# A nanobody against the MmcQ-like protein of Jiulongibacter sediminis

Target, the MmcQ-like protein: MMTFDEIRTFCLSLENVIEKPHFDRTAFRSKRIFLTHIPETYHINVKLTPKDQDLFSLPNKSVIYPVTNKWGLQGWTTIEFNQLDDETLIQIIETAYQIAST

Starting nanobody: QVQLQESGGGLVQAGGSLRLSCAASGRTSDISAMAWFRQTPGKEREFVAAIIWRNGIPLYADSVKGRLTISRGNAKNTVSLQMNVLKPDDTAVYYCAALARYRGRWHRYWGQGTQVTVSS

Predicted complex (target, then binder):
Amino acid sequence: MMTFDEIRTFCLSLENVIEKPHFDRTAFRSKRIFLTHIPETYHINVKLTPKDQDLFSLPNKSVIYPVTNKWGLQGWTTIEFNQLDDETLIQIIETAYQIAST
Amino acid sequence: QVQLQESGGGLVQAGGSLRLSCAASGRTSDISAMAWFRQTPGKEREFVAAIIWRNGIPLYADSVKGRLTISRGNAKNTVSLQMNVLKPDDTAVYYCAALARYRGRWHRYWGQGTQVTVSS
Repeated sequence: MMTFDEIRTFCLSLENVIEKPHFDRTAFRSKRIFLTHIPETYHINVKLTPKDQDLFSLPNKSVIYPVTNKWGLQGWTTIEFNQLDDETLIQIIETAYQIAST
Repeated sequence: QVQLQESGGGLVQAGGSLRLSCAASGRTSDISAMAWFRQTPGKEREFVAAIIWRNGIPLYADSVKGRLTISRGNAKNTVSLQMNVLKPDDTAVYYCAALARYRGRWHRYWGQGTQVTVSS
């Protein structure tokens, strides 16, 4: 299980990623924002394609699920990172990063 | 593979200072970040500080800002944690960690830990 500080370290270790304030949360951006976090929560939102969102959410929809409303339809996905194994979490974040960097 | 060896732990009085060091060996060219974590018995490990290898930017937990400084060491593939104004609450086993990419996959490596004990 990763903490948010570990997630932040991983994101900032990726090429061309910056952390910046974004409304009520912090955001990580390469060409586009791919991950957001509201302080002191145990979930992140990541931007995936709708296909990857479906794929990653299949095993457990209570841990990985679309954001409510049109943002979820566009691929924004909530991850309960305190309930997910480290390898899967890193894979999903890297996928979002790659999507945002093209 | 990356191997990590911590050093510099020990017993120190409250208000004192201590410097931890961690040396990485093996496949070190793929390291993207190195970090310090700490753990007290019966609790989950706690993030302390990290340094991004590419640009040297440090990250700190809020609980240690202003007192602890992470830096790359003078020796190749080494990080240090300078610990100042130590408090009894800083008593823990301190673990060095490295984040590295190998054959398209990310891996986290851990040292064996070094004990830091702060007496009042």

The site spanned two target helices, one bearing Glu6, Thr9, Phe10, Leu12 and Ser13, the other Asp86, Ile90 and Glu94. The nanobody's CDR2 loop lay where the first helix ran out into a loop at Leu14, CDR3 reached across both helices, and the framework met the target's Asp5 and Glu6.

All structures and binding effects here were computed, not measured. Each step mutated the template, meaning the best design so far, and was compared with it. Mutated residues belong to the nanobody and their partners to the target, numbered sequentially rather than by an antibody scheme.

## The helix end and the acidic patch

Step 1 put glycine in place of Arg54 in CDR2 and tyrosine in place of Trp106 in CDR3. The arginine had hydrogen-bonded to the backbone of Leu12, Ser13 and Leu14, while the tryptophan had rested against Phe10, Leu14 and Ile90 and hydrogen-bonded to Glu94. The variant was predicted to be a weaker binder. It could not be placed reliably on the target, and neither mutation could be blamed alone.

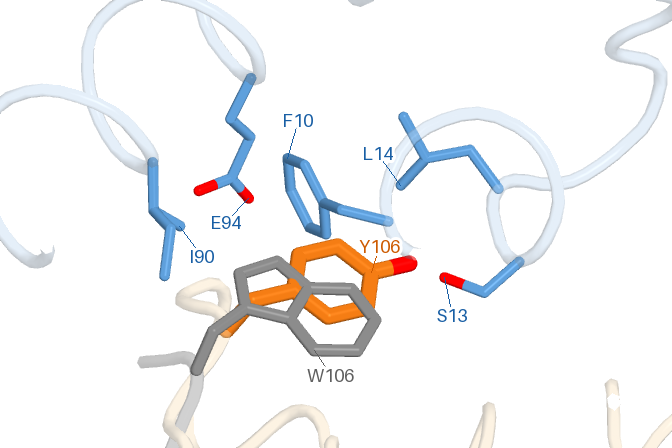
Tyrosine in place of Trp106 near the target's Phe10, Leu14, Ile90 and Glu94, with the old side chain gray, the new one orange and target residues blue. Only one of the repeated predictions is pictured each time, with dashes for its possible hydrogen bonds; a bond that most other predictions lack is treated as absent in the text.

Step 2 tried lysine in place of Arg54, with its three backbone partners. Given this mutation, the nanobody was expected to bind better, and it became the template. Lysine bonded only to the backbone of Leu14, so the number of bonds did not explain the gain. A helix end exposes carbonyl oxygens that welcome a positive charge, and lysine's compact tip may have fitted them more comfortably.

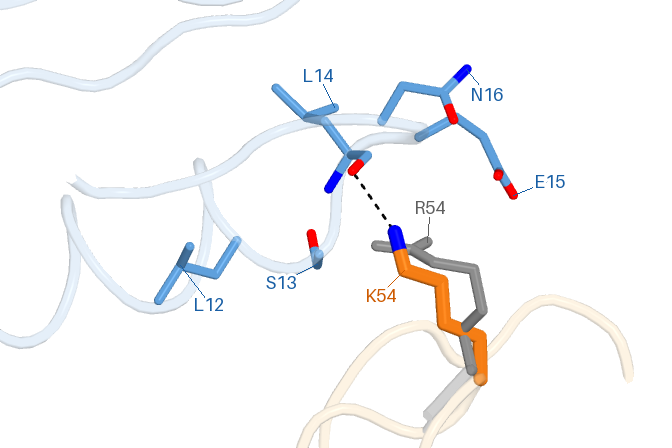
Lysine in place of Arg54, beside target residues Leu12 to Asn16.

Step 3 introduced glutamine in place of Ile57, a CDR2 residue with no lasting partner. Predicted affinity improved, and the mutation was kept. Glutamine merely grazed Leu12, too little to explain the result, though a polar group may have suited this peripheral position.

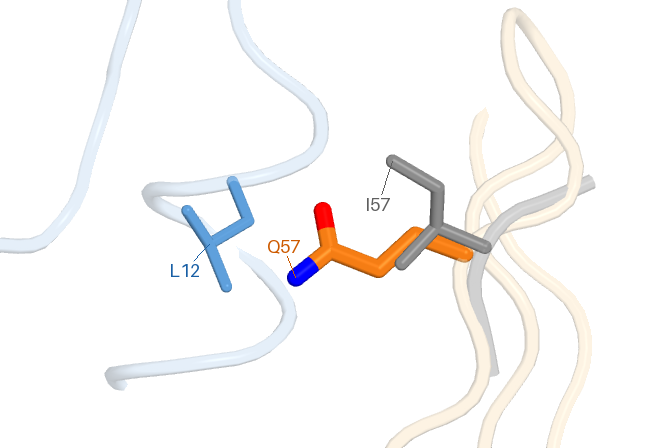
Glutamine in place of Ile57, near the target's Leu12.

Step 4 placed leucine in place of Arg108, which had formed salt bridges from CDR3 to Glu6 and Asp86. The variant behaved as a severely compromised binder in the model, with no dependable placement. Leucine cannot pair with carboxylates, so the mutation probably removed an anchor joining both target helices.

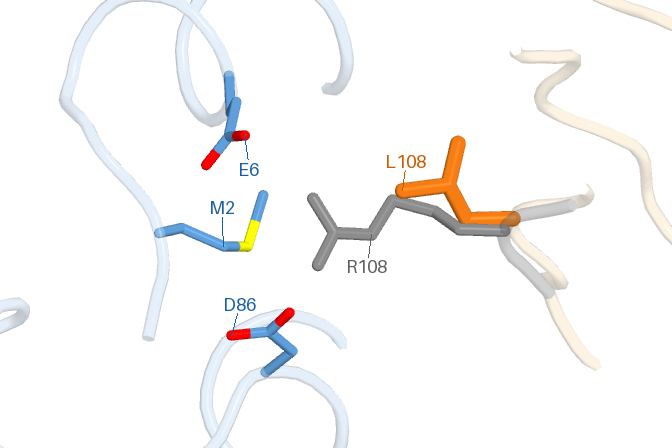
Leucine in place of Arg108, with the target's Met2, Glu6 and Asp86.

## The face of the first helix

Step 5 combined alanine in place of Ser32 in CDR1 with phenylalanine in place of Leu99 in CDR3. The serine had brushed Ser13, and the leucine had lain against Phe10. With both, the nanobody was predicted to bind better, and both were carried forward. Alanine still brushed Ser13, while phenylalanine leaned on Glu6. The binder's Lys54 gained a backbone bond to Ser13 and its Trp106 a bond to Glu6, though some packing was lost elsewhere. The larger ring may have reseated the interface, but its share was not isolated.

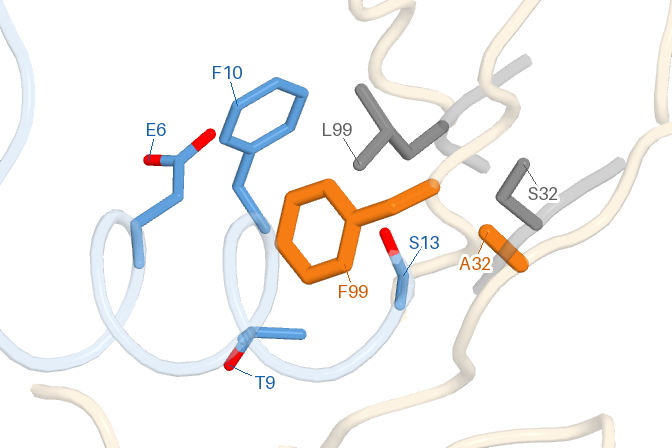
Phenylalanine in place of Leu99 and alanine in place of Ser32, with the target's Glu6, Thr9, Phe10 and Ser13.

Step 6 tested threonine in place of Lys54, then bonded to the backbone of Ser13 and Leu14. Computed affinity declined, and the lysine stayed. Threonine held no lasting contact, probably because it lacked the reach and charge to engage the helix end.

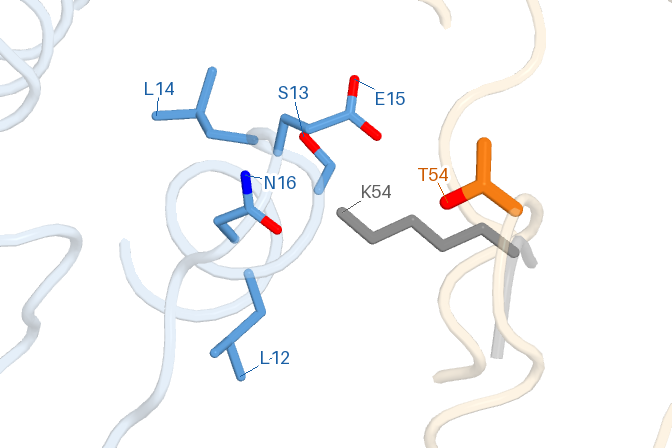
Threonine in place of Lys54, beside target residues Leu12 to Asn16.

Step 7 brought leucine in place of Ile52, asparagine in place of Leu59 and glycine in place of Arg105. In CDR2, Ile52 had covered Thr9 and Leu12, as had Leu59, which also reached Arg8. In CDR3, Arg105 had paired with Glu87. The variant was modelled as a much poorer binder and was dropped. Leucine shifted to Leu12 and Ser13, asparagine only skimmed Arg8, and glycine made no salt bridge. Lost nonpolar cover and a lost charge pair were both plausible causes.

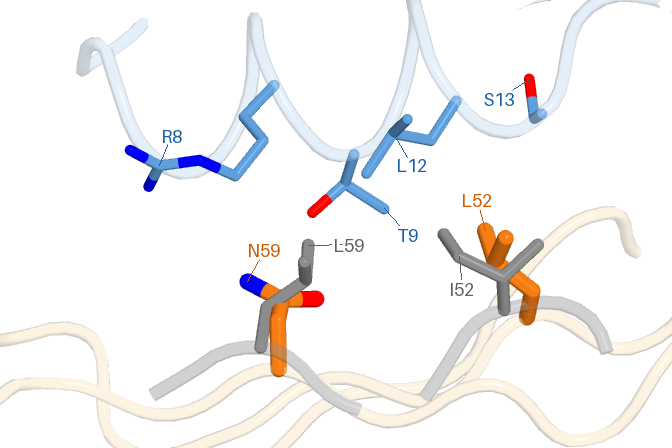
Leucine in place of Ile52 and asparagine in place of Leu59, with the target's Arg8, Thr9, Leu12 and Ser13.

## The surface between the helices

Step 8 used threonine in place of Gln57, phenylalanine in place of Arg101 and isoleucine in place of Gly104. Gln57 had grazed Leu12. In CDR3, Arg101 had lain against Phe10 and Leu14 and paired with Glu94, while Gly104 had skimmed Ile90 and Glu94. So altered, the nanobody was expected to bind about as before, and the template stood. Threonine lost touch with the target, phenylalanine covered Phe10, Leu14 and Glu94, and isoleucine also met Glu94. Added packing may have offset the missing salt bridge.

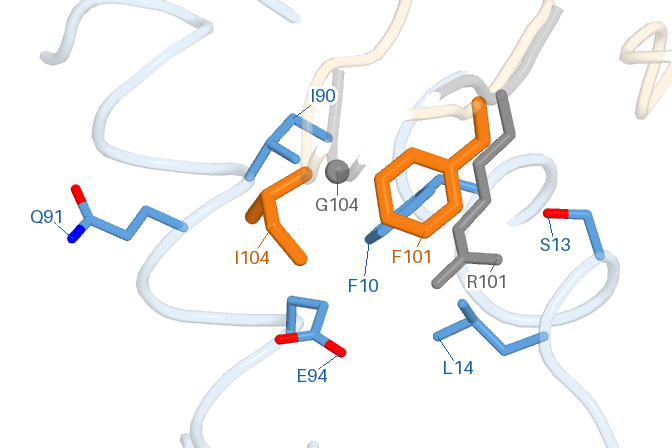
Phenylalanine in place of Arg101 and isoleucine in place of Gly104, with the target's Phe10, Leu14, Ile90 and Glu94.

Step 9 set aspartate in place of Asn55, tyrosine in place of Trp106 and lysine in place of Arg108. Asn55, in CDR2, had no regular partner. Trp106 had bonded to Glu6 and covered it along with Thr9, Phe10 and Ile90, and Arg108 had bridged Glu6 and Asp86. Predicted affinity rose, and all three entered the template.

Aspartate stayed free, lysine preserved both salt bridges, and tyrosine settled against Phe10, Leu14 and Glu94, with a backbone hydrogen bond to the last. The binder's Phe37 and Ala50 regained contact with Glu6 and Thr9, respectively. The smaller ring may have allowed a snugger fit, though no mutation could be credited alone. Tyrosine's presence here also suggested that glycine at position 54 had been the liability in step 1.

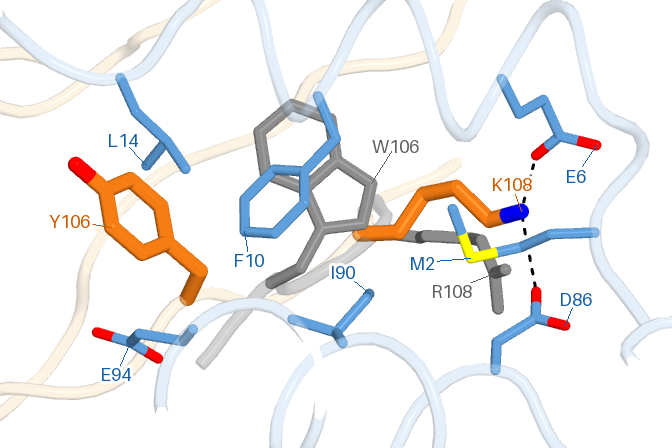
Tyrosine in place of Trp106 and lysine in place of Arg108, with the old binder laid onto the new pose, near the target's Glu6, Phe10, Asp86 and Glu94.

## CDR2 and the edges of the site

Step 10 paired tyrosine in place of Lys54 with arginine in place of Lys108. Lys54 had bonded to the backbone of Leu12 and Leu14, and Lys108 had bridged Glu6 and Asp86. The variant was predicted to be a far weaker binder and was discarded. Tyrosine lay against Glu15 without the backbone bonds, and the binder's Ala50, Ile52 and Leu59 all lost Thr9. Since arginine kept both salt bridges, tyrosine was the likelier cause.

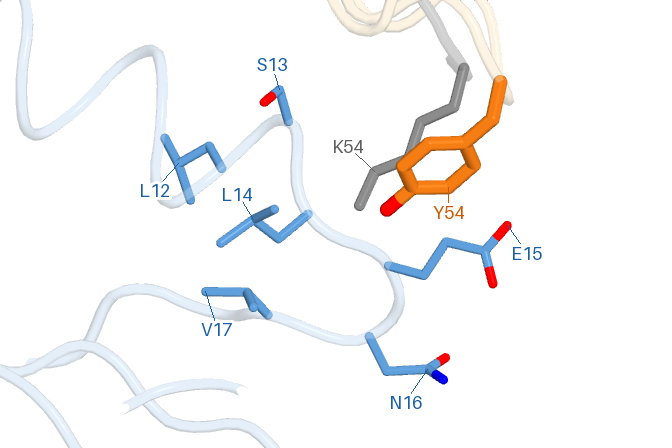
Tyrosine in place of Lys54, beside target residues Leu12 to Val17.

Step 11 tried aspartate in place of Gly56, a CDR2 residue without a lasting contact. With it, the nanobody was expected to bind worse, so glycine stayed. Aspartate found no partner either, yet the binder's Phe99 lost Ile90 and its Tyr106 lost the backbone bond to Glu94. Any effect was presumably indirect.

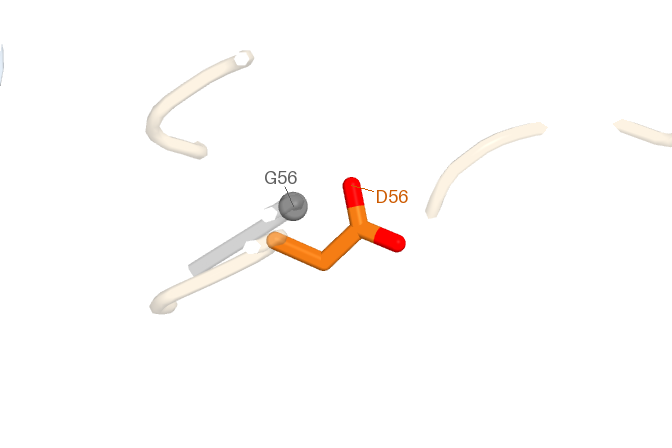
Aspartate in place of Gly56, with no target residue close enough to be drawn.

Step 12 put lysine in place of Arg101 and arginine in place of His107, two CDR3 residues with no regular partners in this template. Computed affinity hardly moved, and neither was kept. Lysine brushed Glu94, and arginine formed a salt bridge with Glu87. That acid already paired with the binder's Arg105, so a second partner may have added little.

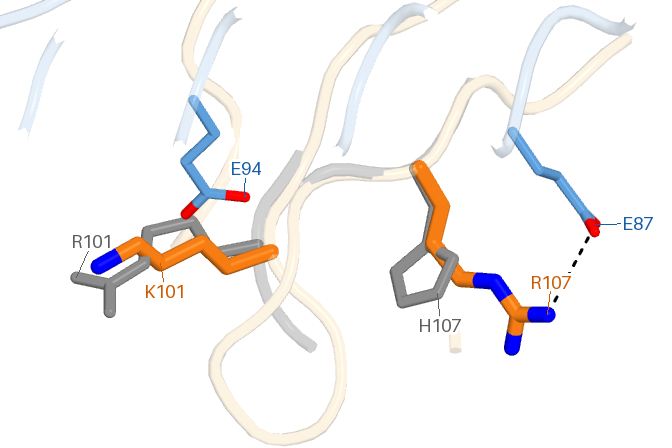
Arginine in place of His107 and lysine in place of Arg101, with the target's Glu87 and Glu94.

Step 13 introduced proline in place of Lys54, the backbone partner of Leu12 and Leu14, and tyrosine in place of Leu59, which had covered Thr9 and Leu12. The variant behaved as a poorer binder in the model and was set aside. Proline, which has no hydrogen-bond donor, lost contact, and tyrosine kept only Leu12. This again fitted a need for a long, positive side chain at position 54, although tyrosine may have contributed.

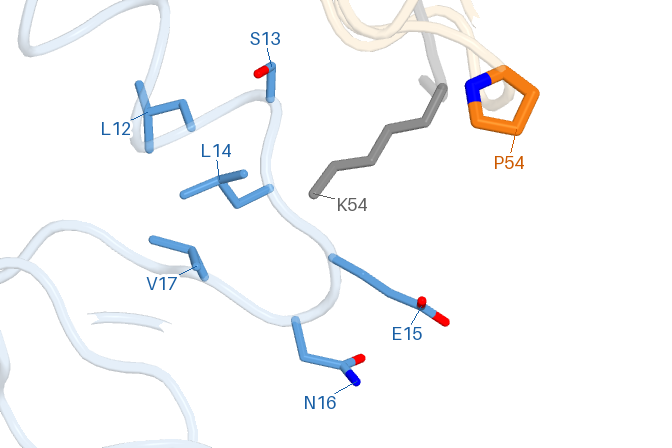
Proline in place of Lys54, beside target residues Leu12 to Val17.

Step 14 combined lysine in place of Arg101, aspartate in place of Arg103 and tyrosine in place of His107, all CDR3 residues lacking lasting contacts. Given these, the nanobody was predicted to bind much the same, and the template remained. Only tyrosine reached the target, grazing Glu87. Even the charge reversal seemed tolerated, probably because it lay outside the contact surface.

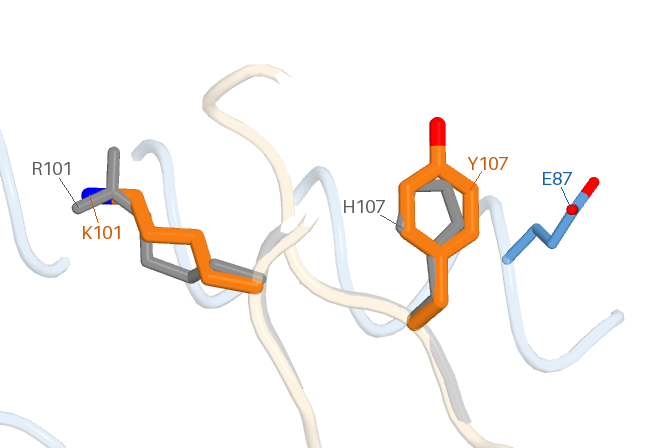
Tyrosine in place of His107 and lysine in place of Arg101, with the target's Glu87.

Step 15 tested arginine in place of Trp53, which sat in CDR2 without a regular target partner. Predicted affinity fell, and tryptophan was retained. Arginine was equally unengaged, but contacts shifted elsewhere: the binder's Ala50 lost Thr9, and its Phe99 lost Met2 and Phe10. Tryptophan may have supported the neighbouring loops.

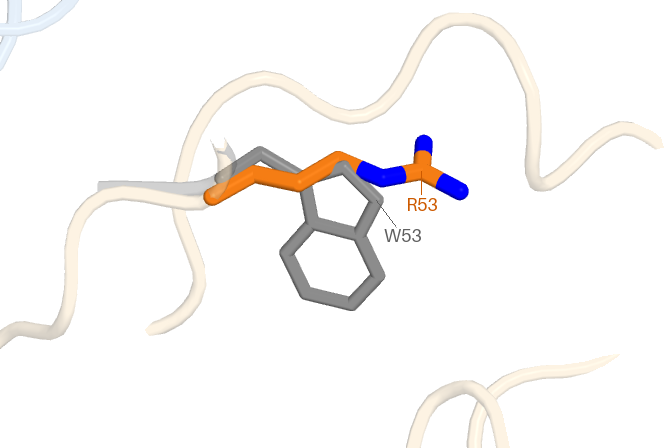
Arginine in place of Trp53, with no target residue close enough to be drawn.

## The loops and their surroundings

Step 16 used arginine in place of Ala33 in CDR1 and proline in place of Gly104 in CDR3. The alanine had skimmed Thr9 and Ser13, and the glycine Glu94. The variant was modelled as a badly compromised binder, could not be positioned reliably, and was dropped. Arginine may have crowded the target helix, or proline may have distorted CDR3.

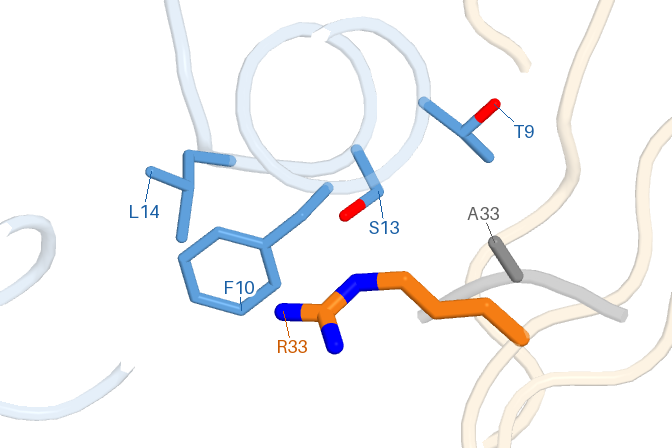
Arginine in place of Ala33, with the target's Thr9, Phe10, Ser13 and Leu14.

Step 17 placed arginine in place of Pro58, a CDR2 residue with no lasting contact. With this mutation, the nanobody was expected to bind no differently, and it was not adopted. Arginine also stayed clear of the target, suggesting a tolerant position.

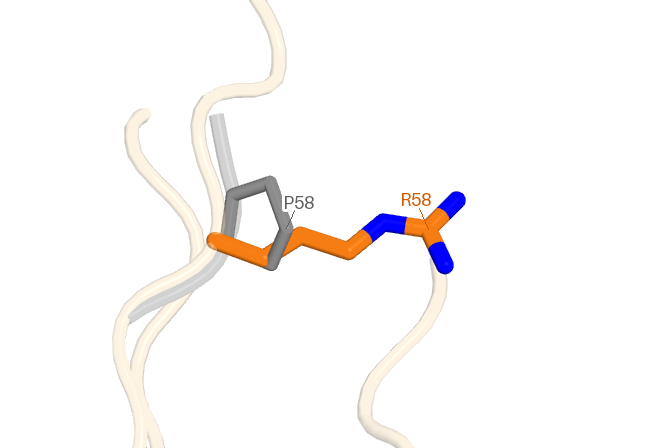
Arginine in place of Pro58, with no target residue close enough to be drawn.

Step 18 joined aspartate in place of Gly56 with arginine in place of Pro58, neither original having a regular partner. Computed affinity stayed level, leaving the template unchanged. Neither new residue engaged the target. Arginine seemed to offset the predicted cost of aspartate in step 11, perhaps by balancing its charge, but the contacts offered no explanation.

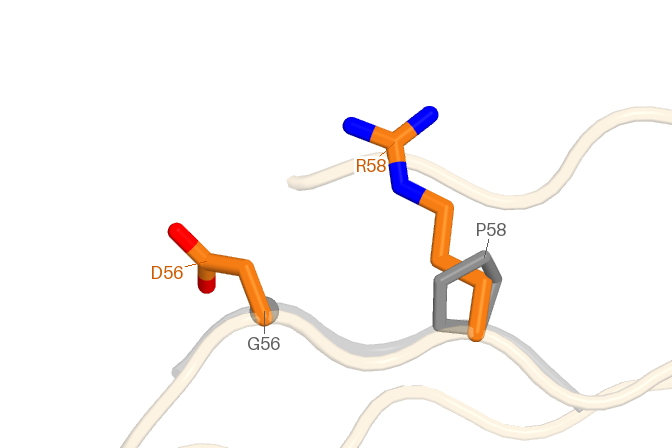
Aspartate in place of Gly56 and arginine in place of Pro58, with no target residue close enough to be drawn.

Step 19 brought tyrosine in place of Gly104 and histidine in place of Tyr106. The glycine had brushed Glu94, while Tyr106 had covered Phe10, Leu14 and Glu94 and made its backbone bond. The variant was predicted to be a much weaker binder and was rejected. The new tyrosine found no partner, histidine met only Phe10 and Ile90, and the binder's Phe99 lost Met2 and Phe10. The smaller, more polar histidine probably covered the nonpolar patch poorly, though position 104 may have shared the blame.

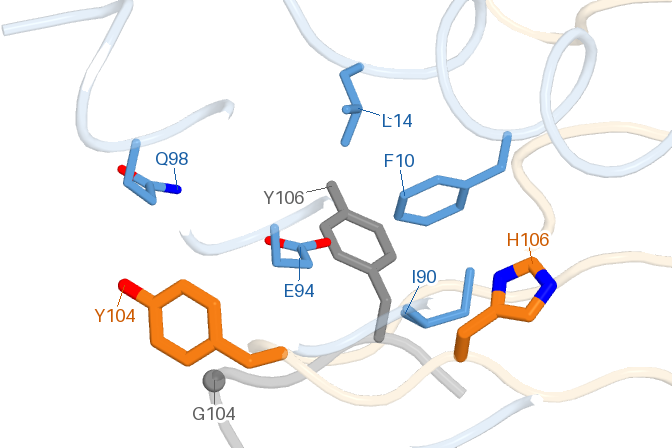
Histidine in place of Tyr106 and tyrosine in place of Gly104, with the target's Phe10, Leu14, Ile90 and Glu94.

## The whole interface

The best design was the template from step 9: QVQLQESGGGLVQAGGSLRLSCAASGRTSDIAAMAWFRQTPGKEREFVAAIIWKDGQPLYADSVKGRLTISRGNAKNTVSLQMNVLKPDDTAVYYCAAFARYRGRYHKYWGQGTQVTVSS

It carried the new residues Ala32, Lys54, Asp55, Gln57, Phe99, Tyr106 and Lys108. It was predicted to bind far better than the starting nanobody, through a confidently modelled interface.

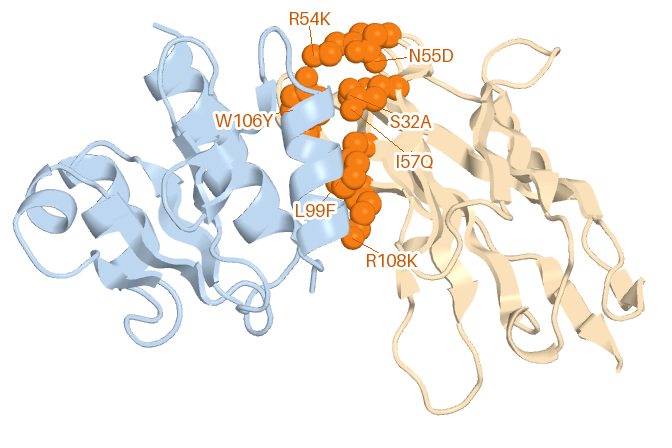
The final complex, with the target pale blue, the binder pale orange and the side chains that differ from the start as orange spheres.

The predictions favored a nonpolar center held between positive anchors. One anchor was binder position 54, where lysine did best at reaching the target backbone at Leu12 and Leu14. The other was position 108, where lysine or arginine bridged the target's Glu6 and Asp86, with the binder's Arg105 pairing with Glu87 nearby. Between them, the binder's aromatic Phe99 and Tyr106 covered the target's Phe10, Leu14 and Ile90, and its aliphatic Ala50, Ile52 and Leu59 lined the first helix around Thr9 and Leu12. Framework residues Phe37 and Phe47 met the target's Glu6 and Asp5.

The predictions argued against uncharged residues at either anchor, arginine at position 53 and aspartate alone at 56. Arginine at 33, asparagine or tyrosine at 59, proline or tyrosine at 104 and histidine at 106 were also suspect, though tested only in combination. Binder positions 58, 101, 103 and 107 appeared tolerant, but the changes tried there brought no predicted gain.